# The RsfS surface and a two-helix minibinder

## W36 and its surroundings

W36 is the most distinctive residue of this site: a large, flat tryptophan on a loop of the target, open to side chains from both helices of the binder. The target is RsfS, the ribosomal silencing factor, here from Spirochaetota; proteins of this family bind the large ribosomal subunit and hinder its joining to the small one.

Around W36 the target offers a second tryptophan, W81, on a strand, along with L83 and the acidic residues D79 and D85. F70, N71 and H73 line one edge, while F101, Y102, L107 and W108 line another. The surface is therefore greasy and aromatic, with negative charges set among the rings.

Target sequence: MSDAGTKQLVAEIARFITDHKGKDPVVIDVSEQAGWTDFFVVATVMSLGHLKGITRELWSFLKERNVEVFNRHKGVAGDGWELIDCGSIIIHLMSEELRDFYALEKLWHKGEKVDFLKVALEDKEPLV

The binder is a minibinder of 64 residues. In the starting design, helix 1 placed Y7, Y10, A13, L14, R17 and L18 against the target, and helix 2 added R30, R34, K37, M38, Q41 and R45. N20 sat in the loop between them.

Starting design: QERKEAYIAYLFALIKRLFNDPESRENKKRRRERVPKMFKQARRRFNSEEVEEAFEKIYKKYFQ

Co-folded model of the target and the binder:
Amino acid sequence: MSDAGTKQLVAEIARFITDHKGKDPVVIDVSEQAGWTDFFVVATVMSLGHLKGITRELWSFLKERNVEVFNRHKGVAGDGWELIDCGSIIIHLMSEELRDFYALEKLWHKGEKVDFLKVALEDKEPLV
Amino acid sequence: QERKEAYIAYLFALIKRLFNDPESRENKKRRRERVPKMFKQARRRFNSEEVEEAFEKIYKKYFQ
């Protein structure tokens, strides 16, 4: 289920991660390969403190948009990988070491990368 | 990282995080819906029953 609303949401998530200093965010449309979700967002975090901060802010960002998080938990995993399950969008916040190890872009190379900076934002009127 | 073993390792780490409260009714419901699709996708990714079978074995051991 890959629709315009979900694509717009995933782009907003990727922009949010960028604004909060997540490094090299990538959005991959896996809707034709996965069967159980539609988009992956993958970004690098620079420390456990950074991971904790961006995760908490992202939970608030998603709540504000009425996006359910199905795997919310207390505390932060100490291994440097926080996964946020939004159903049709799966967010991976990873240390550089874990991102290099799993290499999700290679594992999901048949997925279509989304140019999230070019996706139209939902919430504002067009320029006049 | 294109190897079957790397993909199996990712899928196992993924399902532990997706279904981090395995005894809850919500987790059980979501597993029933998603996990068969994840097995099917794993088989198709490598055109191989071997990957699907390895993933099923690990899944059953962890979530049994």

Structures and outcomes alike are computed: each effect comes from a structure prediction model's judgment of the interface, and no experiment has confirmed any of them.

## Between W36, W81 and D85

The first design carried two substitutions in helix 2, R34H and K37F. Together they rendered the binder far less sticky toward the target, by prediction, and the starting design remained the current lead. R34 had lain against W36, formed a salt bridge with D85 and hydrogen-bonded to the backbone of G87. K37 had covered G35 and W36. In the new model the binder shifted: H34 met W81, L98 and Y102, and F37 met A77 and W81. The loss of dependable positive charge near D85 probably contributed, though the two changes cannot be separated.

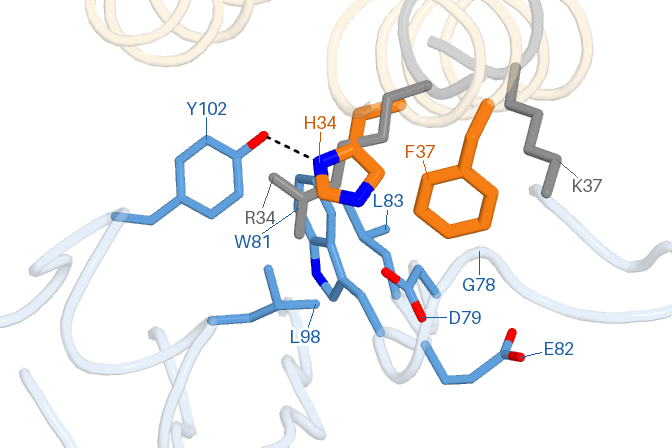
Close-up of R34H and K37F with the target's W81, L98 and Y102 among the residues in blue, the old side chains in gray and the new ones in orange, and the old binder laid onto the new pose. Only one of the repeated predictions is pictured each time, with dashes for its possible hydrogen bonds; the text counts only contacts that most of the models share.

The next design combined Y10T in helix 1 with M38L in helix 2. The predicted change in binding was a large decrease, so the current lead stood. Y10 had touched W81, H92, Y102, L104 and L107 and hydrogen-bonded to H92, while M38 had rested on W36. The model settled on no reliable placement for the variant, so its new contacts cannot be read. Threonine is much smaller than tyrosine and has no ring, which may have left the aromatic patch poorly filled.

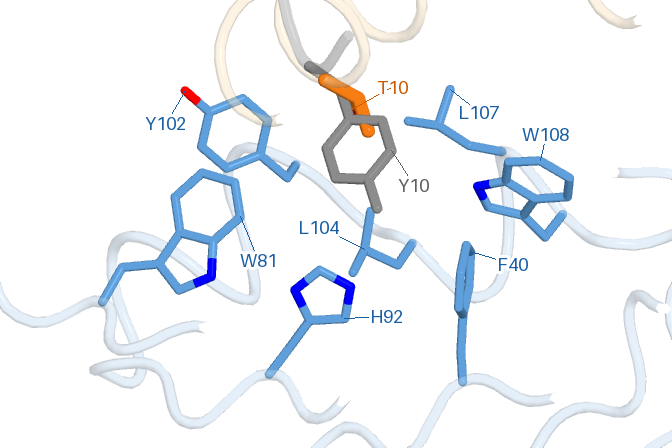
Close-up of Y10T near the target's W81, H92 and Y102, with the variant laid onto the earlier design's pose.

L18W in helix 1 was then paired with R30F in helix 2. The pair was predicted to hurt binding badly, and the current lead was kept. L18 had touched W36, L83 and D85; W18 kept L83 and D85 but exchanged W36 for N71. R30 had stacked on F70 and formed a salt bridge with D85, whereas F30 only grazed D85. Hydrogen bonds from R17 and N20 to N71 also disappeared. Phenylalanine cannot replace a charge, a likely part of the cost, but the bulkier W18 may share the blame.

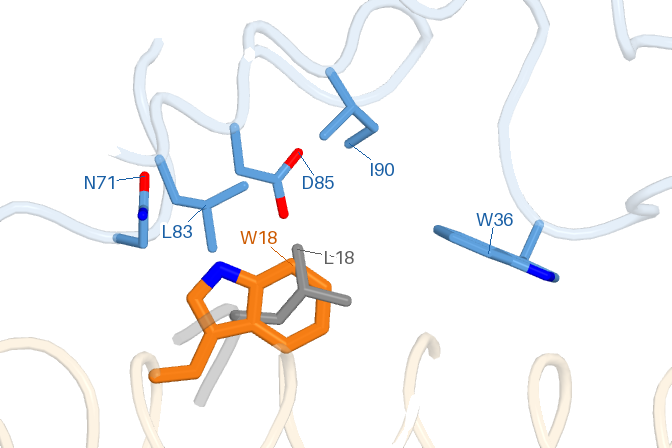
Close-up of L18W with the target's W36, N71, L83 and D85.

R17D, in helix 1, was tested alone. With it, the binder was expected to bind far less tightly, and the current lead did not change. R17 had formed a salt bridge with D79 and lain along W81 and L83, while its own backbone hydrogen-bonded to N71. The variant yielded no trustworthy placement. The simplest inference is charge: an aspartate here would bring a negative group toward the negative D79.

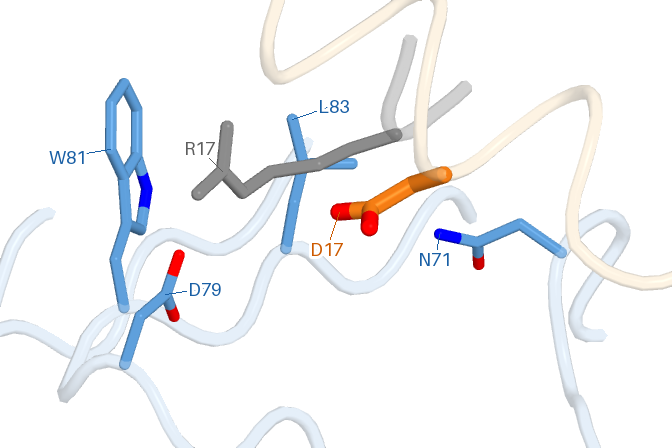
Close-up of R17D with the target's N71, D79, W81 and L83.

R34Q and K37N returned to the two helix 2 positions tried first. Predicted binding was much weaker, and the starting design was still the current lead. Q34 stayed on W36 but lost both the salt bridge with D85 and the hydrogen bond to G87. N37 made no lasting contact with the target, and the binder shifted, shedding contacts from Y7 and Y10 as well. Both substitutions replaced a positive side chain with a neutral one, which plausibly suits this acidic area less.

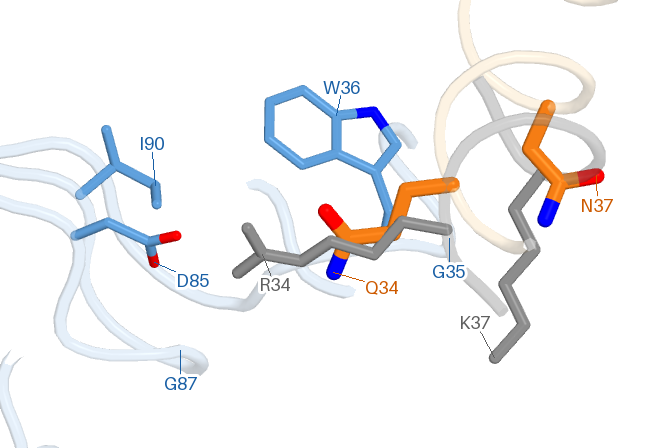
Close-up of R34Q and K37N with the target's G35, W36, D85 and G87.

## From D79 across to W108

The next design joined R17K in helix 1 to Q41E in helix 2. The two rendered the binder stickier toward the target in the prediction, and this design became the current lead. K17 kept the salt bridge with D79, the contacts with W81 and L83, and the backbone hydrogen bond to N71; its side chain also gained a hydrogen bond to the backbone of W81. E41 stayed on W108 and touched Q33 in place of A34. Lysine preserves the positive charge that D79 favors, but the gain cannot be divided between the two changes.

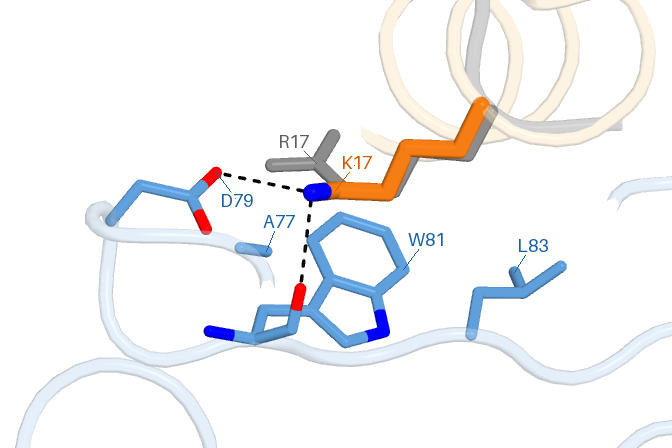
Close-up of R17K with the target's D79, W81 and L83.

From this new lead, R3M in helix 1 was combined with R30I in helix 2. The predicted change in binding was a decrease, and the design was not carried forward. R3 had only brushed K106 and L107, and M3 settled more firmly on L107. I30 kept F70 but lost the salt bridge with D85. N27 picked up contacts with F70, while K17 and N20 lost their hydrogen bonds to N71. The added greasy contacts evidently did not compensate, perhaps because isoleucine left D85 without its charged partner.

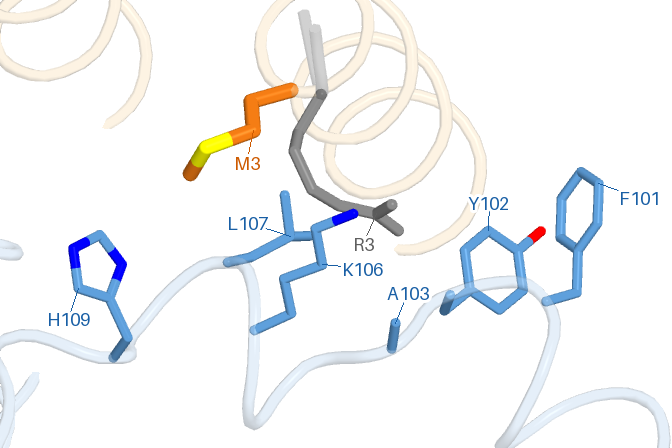
Close-up of R3M with the target's K106 and L107 among the residues drawn.

Y10F in helix 1 and R34K in helix 2 came next. They were predicted to help binding, and the design became the current lead. F10 lost the hydrogen bond to H92 but kept W81, H92, Y102 and L104 and added W108. K34 held on to W36, including a hydrogen bond to its backbone, but in this model lost its links to D85 and G87. E41 gained hydrogen bonds to W36 and W108. A ring without a hydroxyl may suit this aromatic patch, although the share owed to each substitution is unknown.

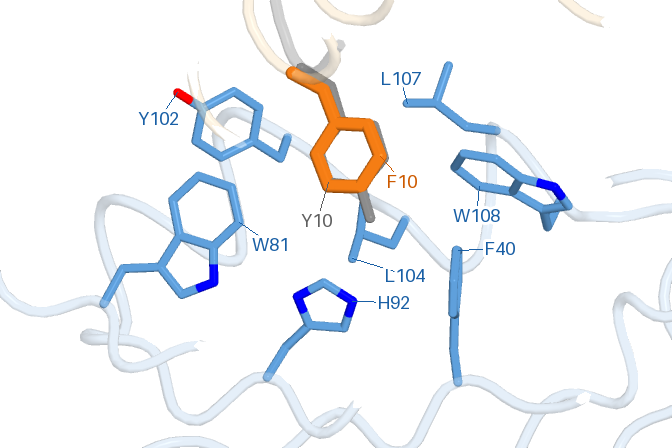
Close-up of Y10F with the target's W81, H92, Y102, L104 and W108.

## The F70 edge and the N71 to H73 loop

R3E in helix 1 was paired with R30Y in helix 2. With both, the binder was expected to bind far less tightly, and the current lead stayed. E3 merely skimmed L107 and H109. Y30 reached F70, D85 and G87 but could not form the salt bridge R30 had made with D85. K34 did form one with D85, yet K17 and N20 lost their hydrogen bonds to N71. Tyrosine supplies a ring where arginine supplied charge, a plausible reason for the drop, with R3E as a second possible cause.

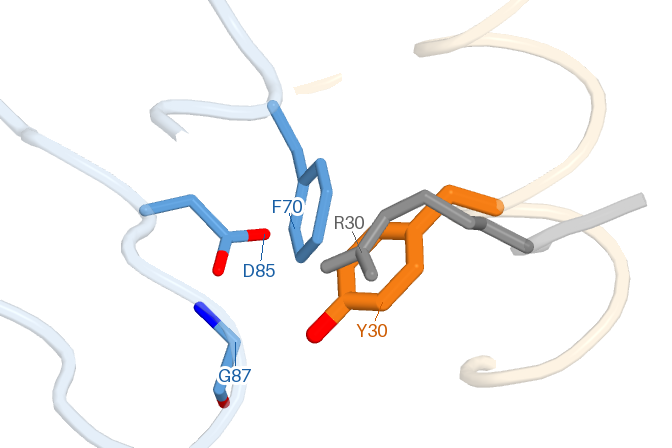
Close-up of R30Y with the target's F70, D85 and G87.

The following design carried Y7L in helix 1 and N20S in the interhelical loop. Predicted binding was much weaker, and the current lead was retained. Y7 had covered L107 and W108, but L7 reached only W108. N20 had rested on N71 and hydrogen-bonded to its backbone, while S20 made no steady contact. The smaller serine probably could not span the same gap, though the lost aromatic ring at position 7 may matter too.

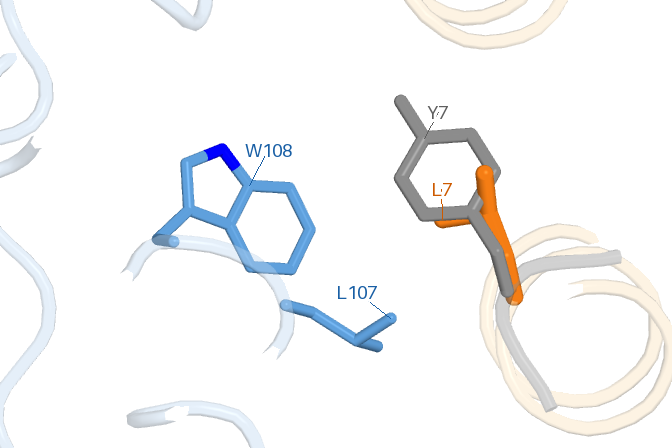
Close-up of Y7L with the target's L107 and W108.

N20H examined the loop position alone. It rendered the binder far less sticky toward the target, as modelled, so the current lead held. H20 left N71 and its backbone hydrogen bond and moved against H73. E41, in helix 2, also lost its hydrogen bond to W36. Histidine is polar but larger than asparagine, and may simply fit poorly beside N71.

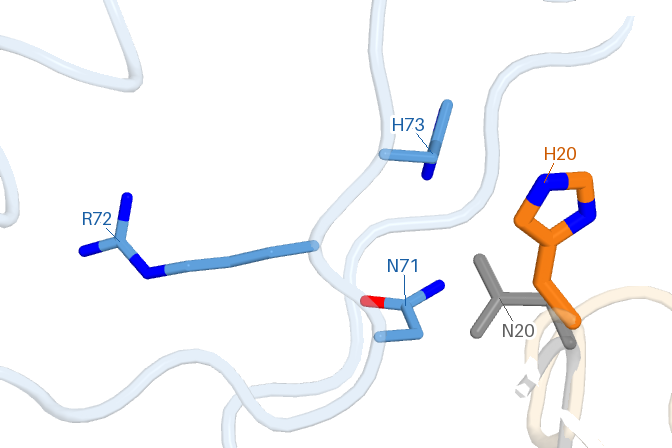
Close-up of N20H with the target's N71, R72 and H73.

## D79, L107 and F70

K17M in helix 1 was joined with R44K in helix 2. The predicted change in binding was a large decrease, and neither was carried forward. K17 had bridged to D79 and lain on W81 and L83, and R44 had hydrogen-bonded to the backbone of Q33. No dependable placement emerged for the variant. Methionine is greasy enough for W81 but has no charge for D79, which may explain much of the loss, while the part played by R44K is unresolved.

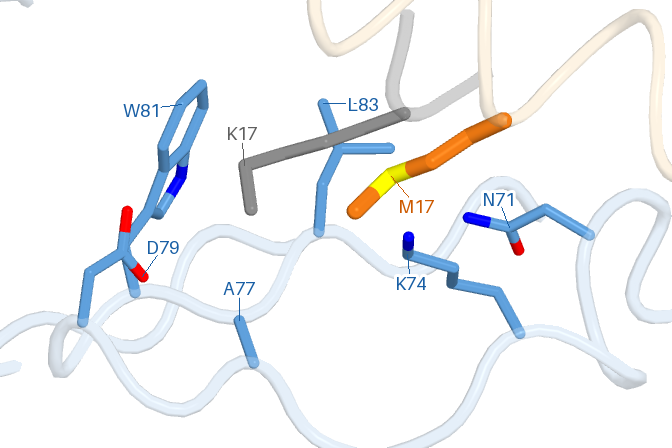
Close-up of K17M with the target's N71, D79, W81 and L83.

E2Q in helix 1 was combined with R45F in helix 2. The pair was predicted to hurt binding severely, and the current lead stood. Position 2 had no steady contact before or after. R45 had hydrogen-bonded to the backbone of L107; F45 instead lay against W108, and nearby R44 lost its hydrogen bond to Q33. A6 moved closer to F101, with no net benefit. Phenylalanine's side chain cannot make a hydrogen bond like the arginine's, a likely factor.

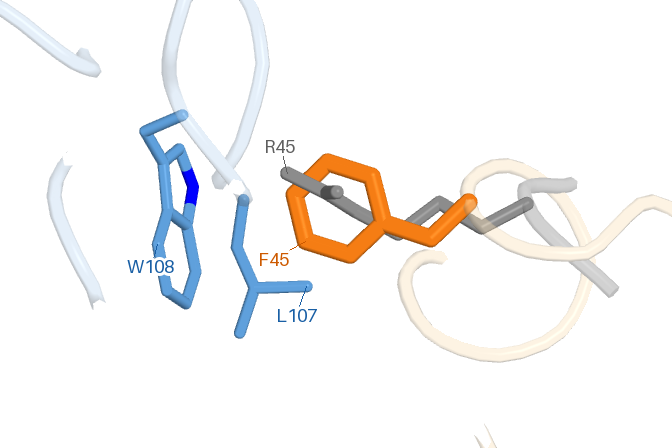
Close-up of R45F with the target's L107 and W108.

R3Y in helix 1 and R30L in helix 2 followed. With them, the binder was expected to bind far less tightly, and the current lead was unchanged. Y3 settled on L107, and L30 kept F70 but gave up D85. K34 formed a salt bridge with D85, but the hydrogen bonds of K17 and N20 to N71 vanished. Leucine can match the greasy part of arginine's role but not its charge, which fits the drop without ruling out an effect of R3Y.

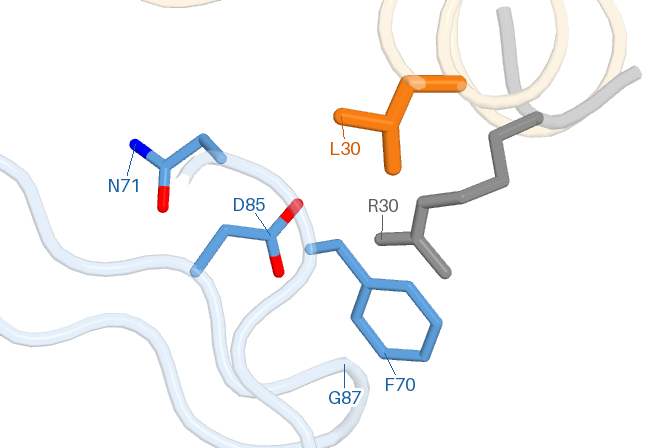
Close-up of R30L with the target's F70, N71, D85 and G87.

## The F101 and Y102 patch and the F70 edge

A6I, in helix 1, was a single substitution. Predicted binding was stronger, and the design became the current lead. A6 had barely reached F101 and Y102, whereas I6 lay firmly against both. The larger, greasy side chain probably covered more of this aromatic surface.

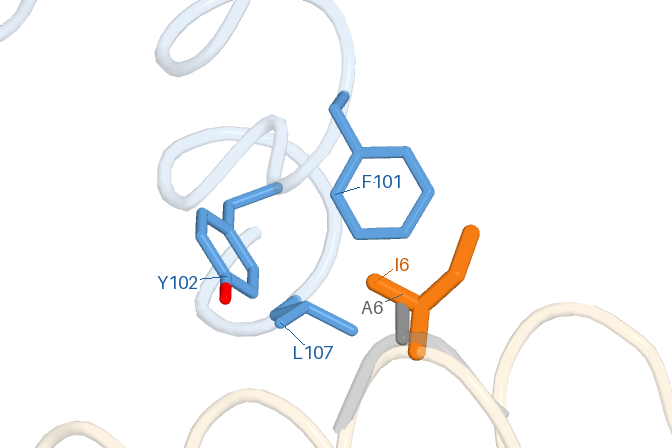
Close-up of A6I with the target's F101, Y102 and L107.

K4E in helix 1 was then paired with R30Y in helix 2. The two rendered the binder far less sticky toward the target, again by prediction, and the current lead remained. Position 4 had no steady contact in either model. Y30 touched F70 and D85 and hydrogen-bonded to D85, but the salt bridge was gone. D21 gained contacts with H73, while L18 left W36 and the hydrogen bonds of K17 and N20 to N71 were lost. A hydrogen bond may be a poor substitute for opposite charges here, though K4E was also present.

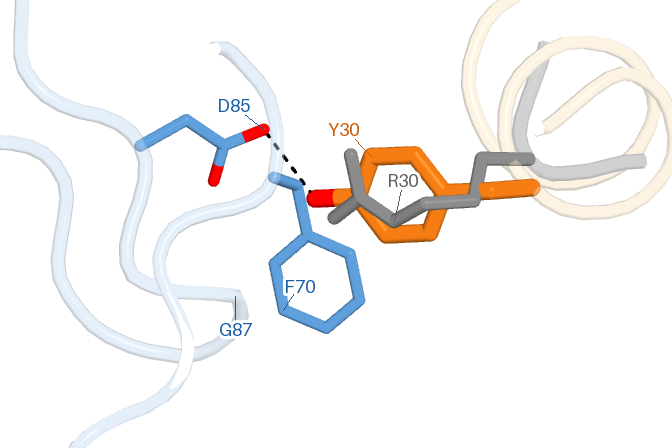
Close-up of R30Y with the target's F70, D85 and G87.

## Over W36 and along the interhelical loop

L14V in helix 1 was combined with N27L in helix 2. The predicted change in binding was a decrease, and the current lead was kept. L14 had rested on W36; V14 turned to W81 and L83, and L27 found F70, which N27 had not steadily touched. L18 also lost W36. The new greasy contacts did not pay off, perhaps because W36 had lost cover from two leucines.

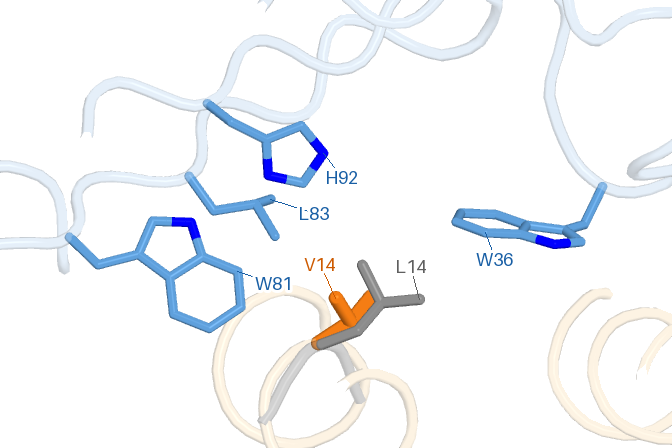
Close-up of L14V with the target's W36, W81 and L83.

D21A in the loop was joined with R25P in helix 2. They were predicted to hurt binding badly, and the current lead stood. Neither original residue had touched the target steadily. A21 now met N71, but P25 met nothing, N20 lost N71, and L18 lost W36. Proline restricts the backbone and may have disturbed the helix, although the contacts do not prove this or clear D21A.

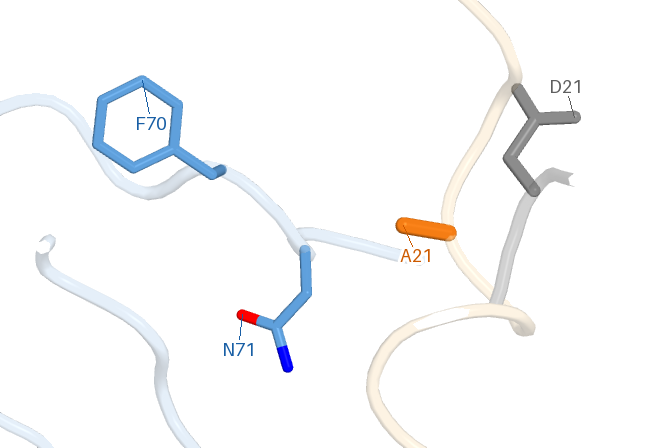
Close-up of D21A with the target's F70 and N71.

## The assembled interface

The best design overall was the one completed by A6I. It carried A6I, Y10F, R17K, R34K and Q41E, and was predicted to bind far more strongly than the starting design.

Final design: QERKEIYIAFLFALIKKLFNDPESRENKKRRREKVPKMFKEARRRFNSEEVEEAFEKIYKKYFQ

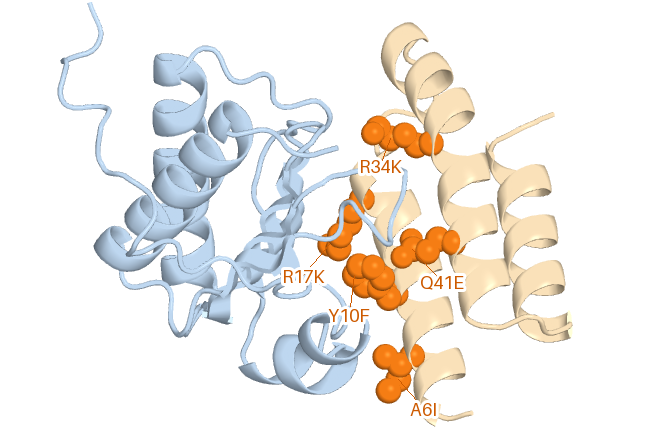
The whole final complex, with the target in pale blue, the binder in pale orange, and the side chains that differ from the start shown as orange spheres.

## What this surface wants from a binder

The predictions favor a greasy, partly aromatic helix 1. Position 6 gives the clearest lesson, because A6I was tested alone: a larger hydrophobic side chain suited F101 and Y102. Position 10 appears to want an aromatic ring among W81, H92 and Y102. Phenylalanine was in an improved design and threonine in a much poorer one, though both had partners. Leucines at 14 and 18 remain the safer choice over W36.

Position 17 calls for positive charge beside D79. Aspartate failed in the predictions on its own and methionine did so in company, while lysine was part of an improvement. Position 34 also favors a positive side chain: lysine was in an improved design, histidine and glutamine in poorer ones. As the lysine model showed no salt bridge with D85, charge is only a tentative explanation there.

Arginine at position 30 is worth keeping, since it pairs with D85 while covering F70. Isoleucine, leucine, phenylalanine and tyrosine all accompanied losses, always alongside another change. N20 should also stay: histidine alone was costly, and serine fared poorly beside Y7L. Glutamate at 41 and arginine at 45 are reasonable choices, but their separate effects were never isolated.

The main things to avoid are negative charge facing D79, greasy replacements for arginine beside D85, and disruption of the loop near N71. Extra contacts alone are a weak guide, since several designs gained them and were still predicted to bind less well.